The target is the FlgN protein from Mitsuokella.

Target sequence: MMKQNESIREAISILQEQAETLGLCLSRYRSLQALLREKQAWHGVAEATKEIEPLLARLAALVKRQQGFLADKGTARMTRFVVQQGAGSLRDTALRLIKRVAELETALRRESADAQMLLENSHHFAVFNINVMTAVKANETYVPPGAAETEHARGVKMFDANV

Starting nanobody, numbered sequentially like the target: QVQLVESGGGLVQAGGSLRLSCAASRRISSLNAMAWFRQAPGKEREFVAKINSRDGSTTYGDSVKGRFTISRDNAEYLVYLQMDSLKPEDTAVYYCAALEISRELGIPLIRFYWGQGTQVTVSS

In silico complex, binder last:
């Protein structure tokens, strides 16, 4: 009784932190986009980047926290764990949070890619090129189980968004 | 992480020339761009020059076009700013900067690295 409510409450806690941190990241990348559209925003861009780095570190920690939680429950995905719980308000809350996390992650990936594109095309401090293949050696951030090389991990969701 | 160390600043007469150097702790080709900025007392930091690390293309601020040249050495650990036809209004602290775009969880993280700055004073 207490252990089962503890498990779903822990899942909700993890999902809530994921949604909160993704929302903060998204807000910062939107601010960065706005700054990059202004012709004189060098200082503001540098300040925004300083704020983003610790948020990405929090996301990395939450990826590991979810992995540990799911390994402890013998489940590969948060959605599978949650749908196996008894029907009720806690499961409904967890399912809603899973959907919210997926929506925020999708938006974050789009908005951050847009910010990079704006930076690369800026005449004041533009970097031409690096391009979309910059993720080819991103294995130091996250490596899902079973992945031997991280070049395809670039497209892997950081959280369980596939249903 | 990248460390940047500027050198070559000093006092120079108007009309003279000076070359600044920036030593990077990593090969410049591993970064997206290198740049110079400057800040005079009581003024905002101003873009001076940029060099794209991949194709070597350069961009200059309007106030220094035709007088300043950004370049890099063959070993790609040094970036230079050649400053010719110096004017008293070029007096400032000059900062080397580097831009790196890396990935964290597949999300682009835009990093700026700054040197400590080197003083350039142009006397009349």

Every structure and binding outcome here is a computer prediction, not a measurement.

Computationally, the binder carrying I101Q, R103F and R111Y, all in its CDR3 loop, compares unfavorably with the starting design. I101 packs against target Q116, L119 and E120, whereas glutamine only grazes Q116. F103 cannot make the arginine's hydrogen bond to Q116, and Y111 trades a salt bridge with target E53 for a hydrogen bond and packing. The pose shifts, and any of these changes could be responsible.

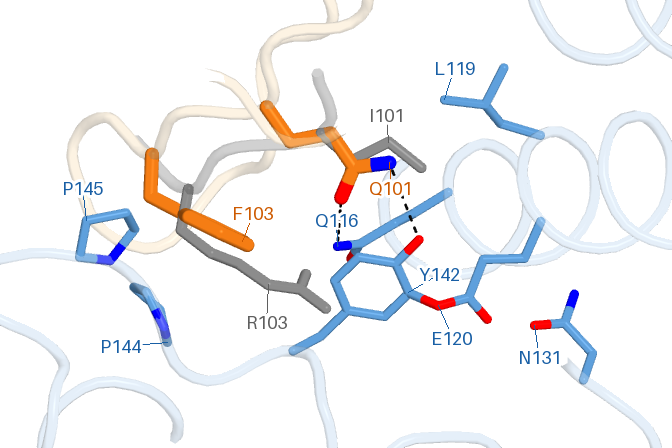
I101Q and R103F near target Q116, L119 and E120, with old side chains gray, new ones orange and target residues blue. Dashes in these pictures mark polar contacts in a single prediction; a bond that most other predictions lack is treated as absent in the text.

The E104I substitution in CDR3 is predicted to be roughly neutral for affinity. Glutamate and isoleucine both pack against target L56, although the pose moves. This contact seems to need only some hydrocarbon, which either side chain supplies. The starting design stays in place.

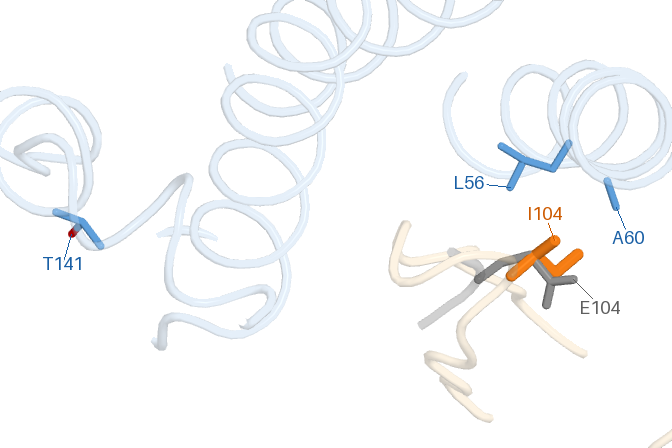
E104I with target L56, A60 and T141.

Think of R54I, in CDR2, as about neutral for predicted binding. The arginine has no steady partner, while isoleucine reaches target A135 in a shifted pose. That added contact brings no clear benefit, and the substitution is not kept.

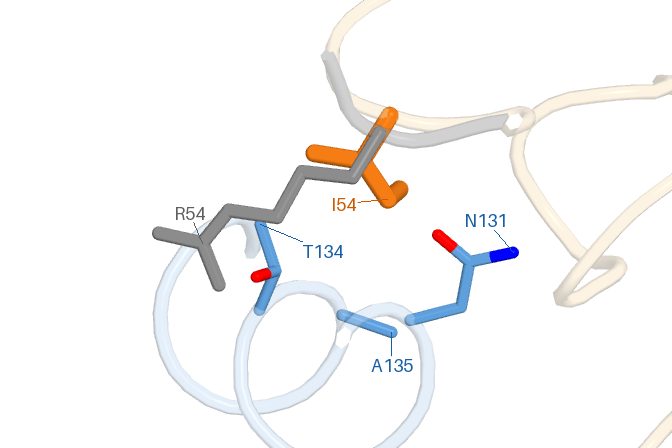
R54I near target N131, T134 and A135, with the old binder laid onto the new pose.

With L105V, L109Y and R111K together in CDR3, affinity will probably increase. The smaller V105 keeps target L59, A60 and M158 but lets go of V63. Y109 keeps target E53 and L56 but loses I52, and K111 preserves the salt bridge to E53. As the pose shifts, binder Y60 and D62 gain hydrogen bonds to target Q40. The benefit may lie in this overall fit, and no single substitution can be credited. All three carry forward as the best design so far.

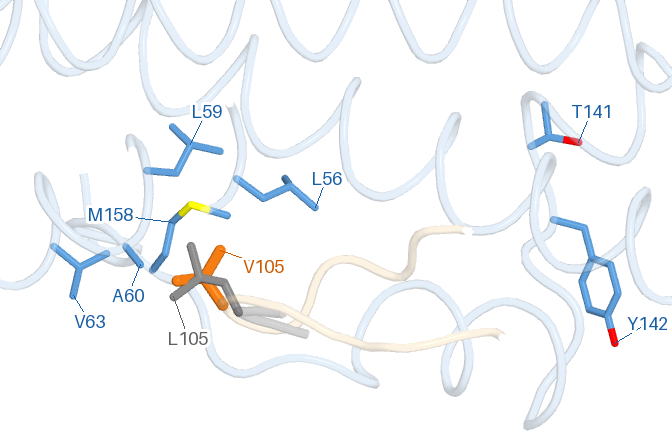
L105V among target L59, A60, V63 and M158.

Computationally, the binder carrying F112L in CDR3 binds less well than the best design so far. The phenylalanine ring covers target V45, A46 and T49, while leucine reaches only A46. Binder D62 gains a salt bridge to target K39, but the hydrogen bonds to Q40 disappear. Greasiness alone seems insufficient without the ring's breadth, so F112 stays.

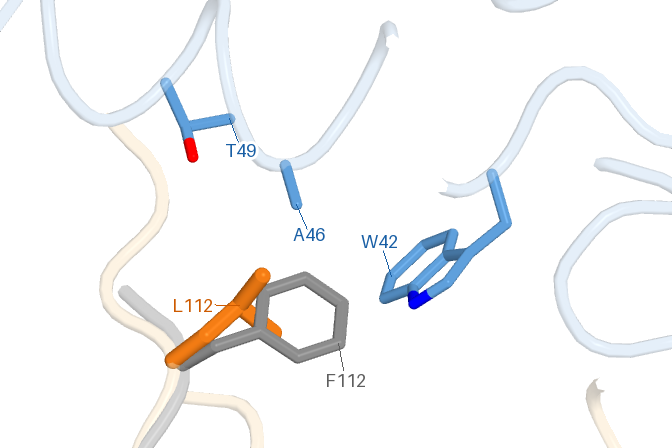
F112L near target W42, A46 and T49, with the old binder laid onto the new pose.

The Y109P substitution is predicted to reduce affinity sharply. Tyrosine lies against target E53 and L56, but with proline the binder finds no reliable placement. Proline has little reach, lacks a backbone NH and restricts the chain, so it may both remove packing and distort CDR3.

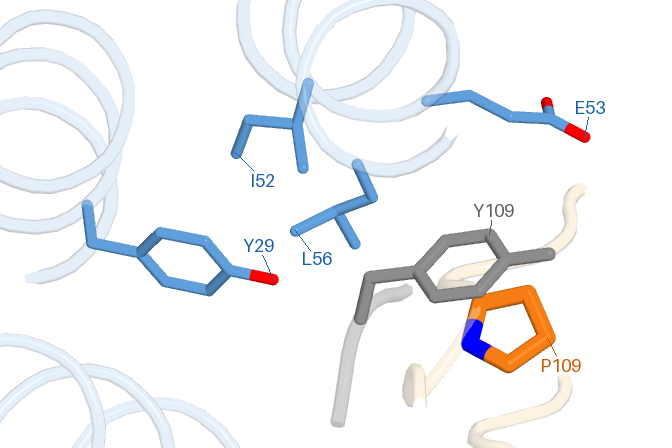
Y109P near target Y29, I52, E53 and L56, with the variant laid onto the earlier pose.

Think of G106H as a large downgrade to predicted binding. Both residues make a backbone hydrogen bond to target R109, so the local contacts do not explain the result. Glycine permits backbone angles that other residues resist, and this part of CDR3 may depend on that freedom.

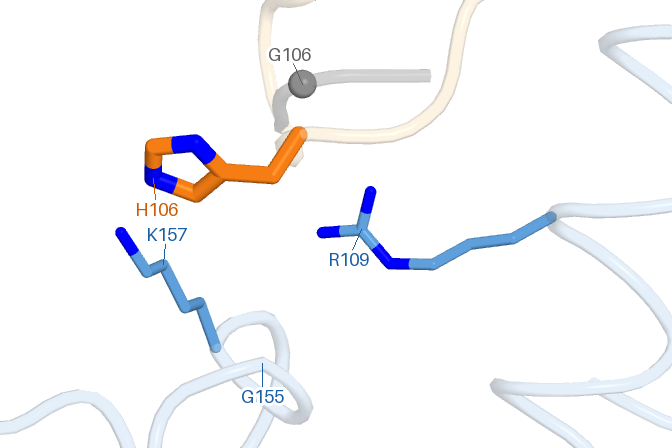
G106H with target R109, G155 and K157.

In the event of F112R, affinity will probably decrease. Arginine hydrogen-bonds to target T49 and the backbone of V127, and packs on V127, F128 and I130, but gives up V45 and A46. The binder shifts, and its F37, F47 and K50 all leave target W42. The new contacts apparently do not replace those that the aromatic ring supports.

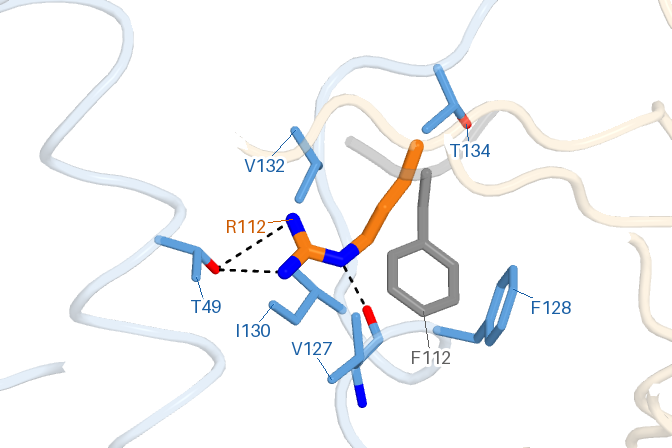
F112R with target T49, V127, F128 and I130, the old binder laid onto the new pose.

Computationally, the binder carrying P108Y in CDR3 compares unfavorably with the best design so far. Tyrosine keeps proline's backbone hydrogen bond to target Y29 and its packing on target S112 and Q116, even adding contact with A113 and a backbone bond to S112. However, the pose moves, and binder F47 and K50 leave target W42 for F125. The compact, rigid proline may hold the loop in a shape that better suits the whole interface.

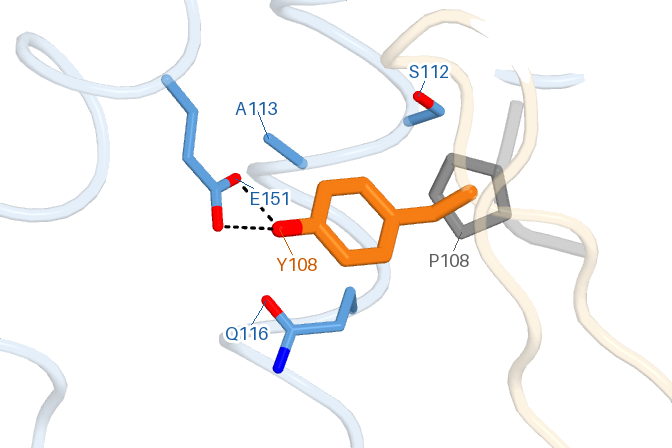
P108Y beside target S112, A113 and Q116.

The K111Y substitution is expected to reduce affinity greatly. Lysine pairs with the negatively charged target E53, and the tyrosine variant has no dependable pose. Since designs with arginine or lysine both form this salt bridge, positive charge is probably what the position needs.

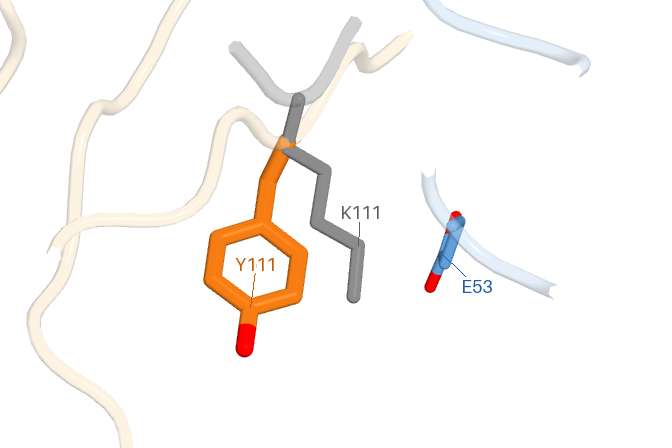
K111Y and target E53, with the variant laid onto the earlier pose.

Think of N32Y, R103G and E104R together as an upgrade to predicted binding. In CDR1, N32 only packs on target L119, while tyrosine also reaches target W42 and hydrogen-bonds to the L119 backbone. G103 gives up the hydrogen bond to target Q116, and R104 lies along target L56 and A57 instead of L56 and A60. Tyrosine's mix of ring and hydroxyl plausibly suits its site, but its contribution is not isolated. All three join the best design so far.

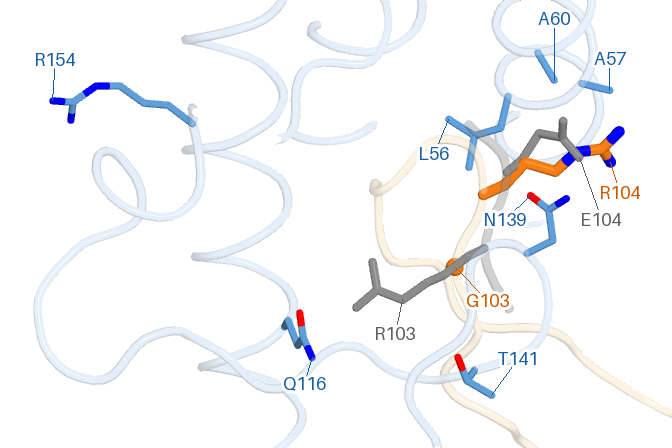
E104R and R103G near target L56, A57, A60 and Q116.

With G103S, I107N and Y109R, affinity will probably fall steeply, and no convincing complex emerges. G103 had hardly any contact to lose, but I107 nestles among target Y29, L56, L108, R109 and M158. Polar asparagine is a poor match for that largely hydrophobic pocket. The design also loses the Y109 ring, so the blame cannot be assigned to one position.

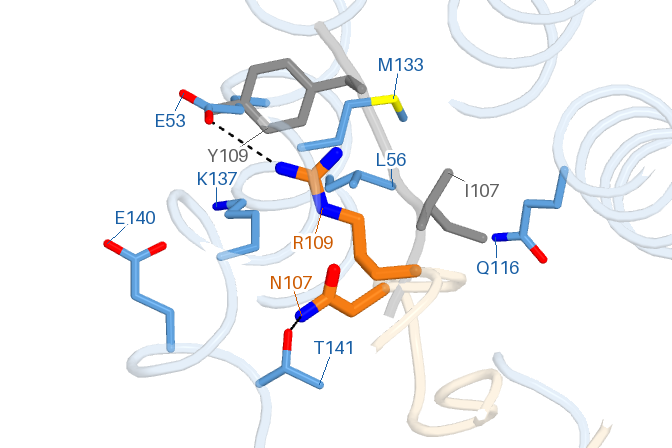
I107N and Y109R with target E53, L56 and Q116.

Computationally, the binder carrying R104W binds far less well than the best design so far. Arginine rests on target L56 and A57, whereas tryptophan moves to L59, A60 and M158 in an altered pose. Binder V105 normally occupies that patch. Glutamate, isoleucine and arginine are all accommodated at 104, so the bulky ring may be crowding its neighbor.

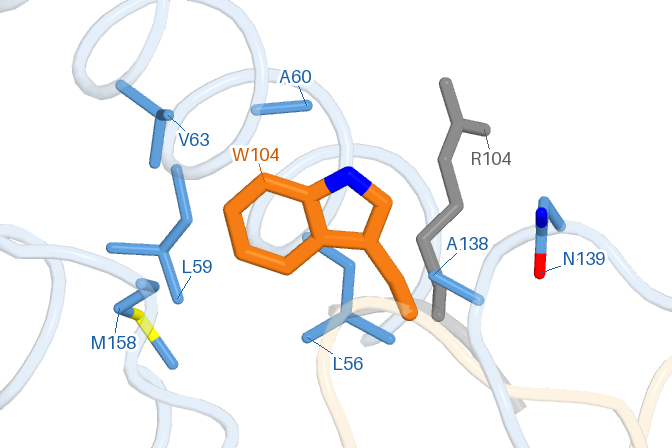
R104W near target L56, L59, A60 and M158.

Together, Y32V, R54Y and V105L are predicted to reduce affinity substantially. V32 touches target I130 in place of W42 and L119, losing the hydrogen bond, and Y54 drops the arginine's contact with target H124. L105 regains target V63, but the binder shifts and its F37 and F47 leave W42. Leucine at 105 was compatible with the starting interface, which makes the loss of Y32 a plausible, though unproven, cause.

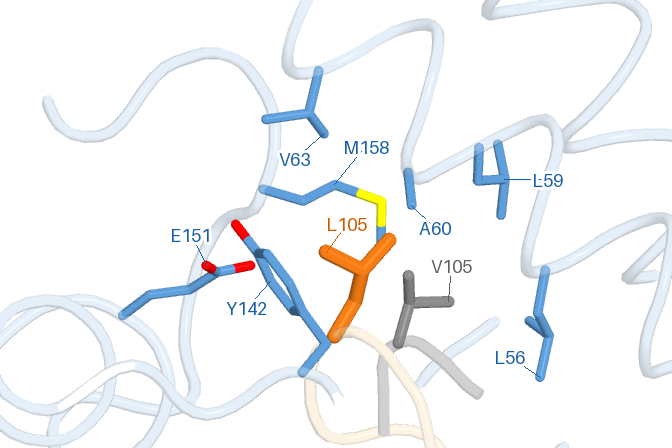
V105L among target L59, A60, V63 and M158.

Think of T59A, I101V and Y109N as a major downgrade to predicted binding. Binder position 59, in CDR2, has no steady contact either way. V101 touches target Q116 instead of L119 and Y142, while N109 hydrogen-bonds to target E53 and still meets L56. The pose shifts and binder Y32 also loses L119, suggesting that the smaller CDR3 side chains fail to keep the binder seated there.

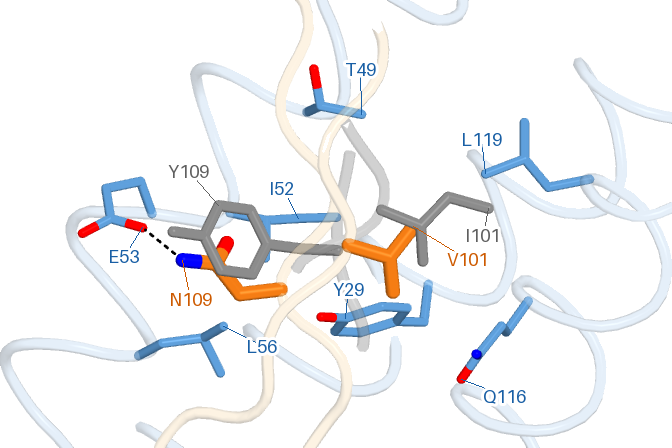
Y109N and I101V with target E53, L56, Q116 and L119.

In the event of D55G, V105A and K111M, affinity will probably drop a long way, with no trustworthy pose remaining. D55, in CDR2, has no stable partner. Alanine offers less surface than valine to target L59, A60 and M158, and uncharged methionine cannot form the salt bridge to target E53. The outcome fits a need for charge at 111 without proving it.

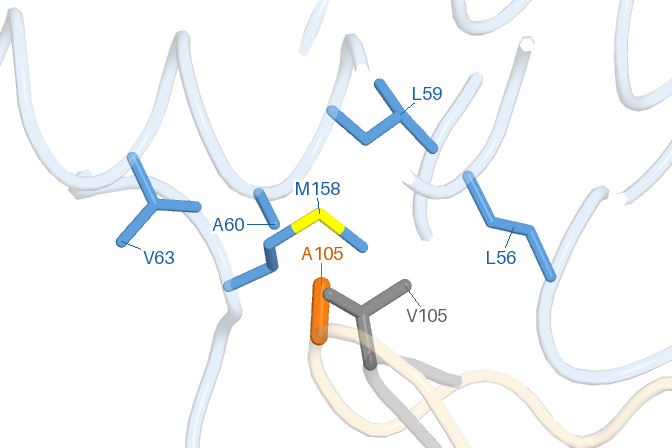
V105A near target L59, A60 and M158.

Computationally, the binder carrying E100Y, Y109F and F112H fares far worse than the best design so far and has no well-defined placement. E100 only brushes target E140, so tyrosine there adds bulk where there was little contact. F109 lacks a hydroxyl to offer target E53, and H112 brings a smaller, more polar ring to the position that covers target V45 and A46. Their separate effects are unknown.

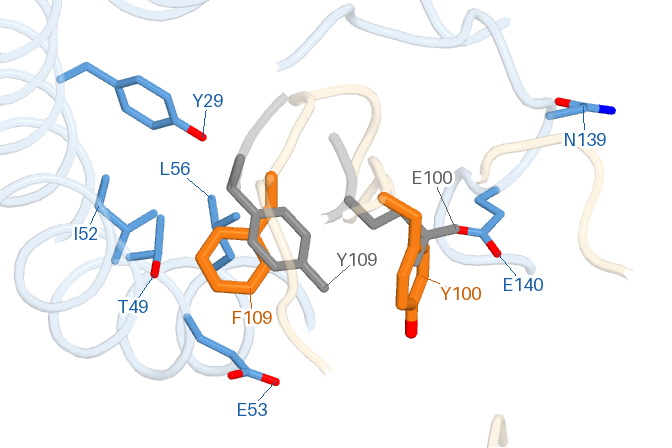
Y109F and E100Y with target E53, L56, N139 and E140.

The S102T substitution in CDR3 is predicted to enhance affinity. Serine makes only glancing contact with target E140 and threonine has no steady partner, so contacts do not explain the gain. Threonine's branched side chain might help to shape the loop. The substitution is kept.

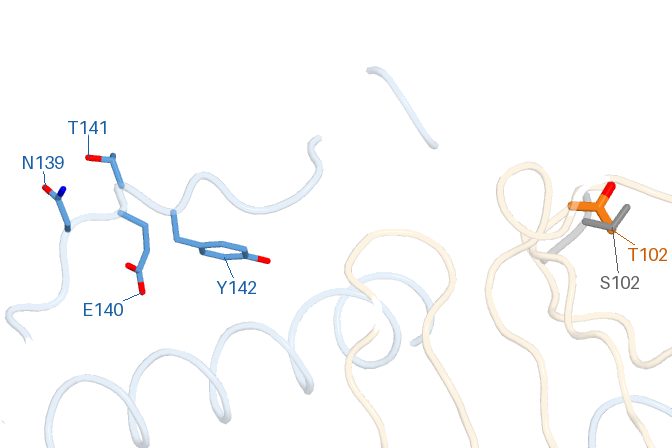
S102T near target N139, E140, T141 and Y142.

This design is the best overall. It carries N32Y, S102T, R103G, E104R, L105V, L109Y and R111K, has a confidently modelled interface, and is predicted to bind far better than the starting nanobody.

Final sequence: QVQLVESGGGLVQAGGSLRLSCAASRRISSLYAMAWFRQAPGKEREFVAKINSRDGSTTYGDSVKGRFTISRDNAEYLVYLQMDSLKPEDTAVYYCAALEITGRVGIPYIKFYWGQGTQVTVSS

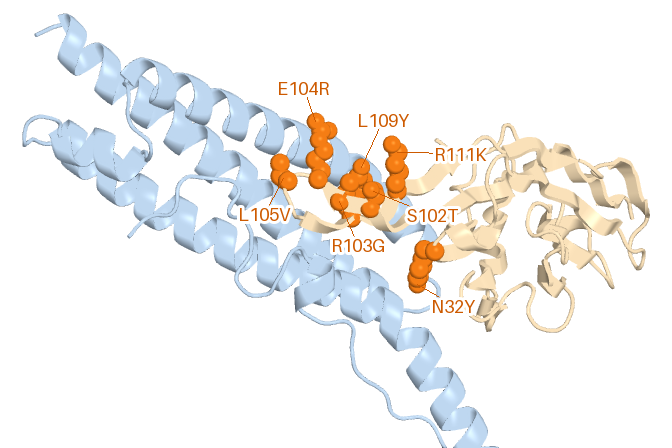
The final complex, with the target pale blue, the binder pale orange and side chains that differ from the start as orange spheres.

The predictions favor a CDR3 that lays hydrophobic side chains along the target's helices. Binder V105 covers target L59, A60 and M158, I107 fills the pocket around target Y29, L56 and L108, and the ring of F112 spans target V45, A46 and T49. Binder G106 and P108 appear to set the loop's shape, while backbone hydrogen bonds tie it to target R109, Y29 and T49. At target E53, the favored partners are a positive charge at binder 111 and a tyrosine at 109 that both packs and hydrogen-bonds.

Around this core, binder Y32, I101 and I110 meet target L119, and binder F37, F47, K50 and L99 gather on target W42. The predictions argue against bulky rings at binder 104, 106 and 108, proline at 109, an uncharged residue at 111, and a smaller or charged replacement for F112. They also discourage gaining new contacts at the price of pulling the binder away from target W42.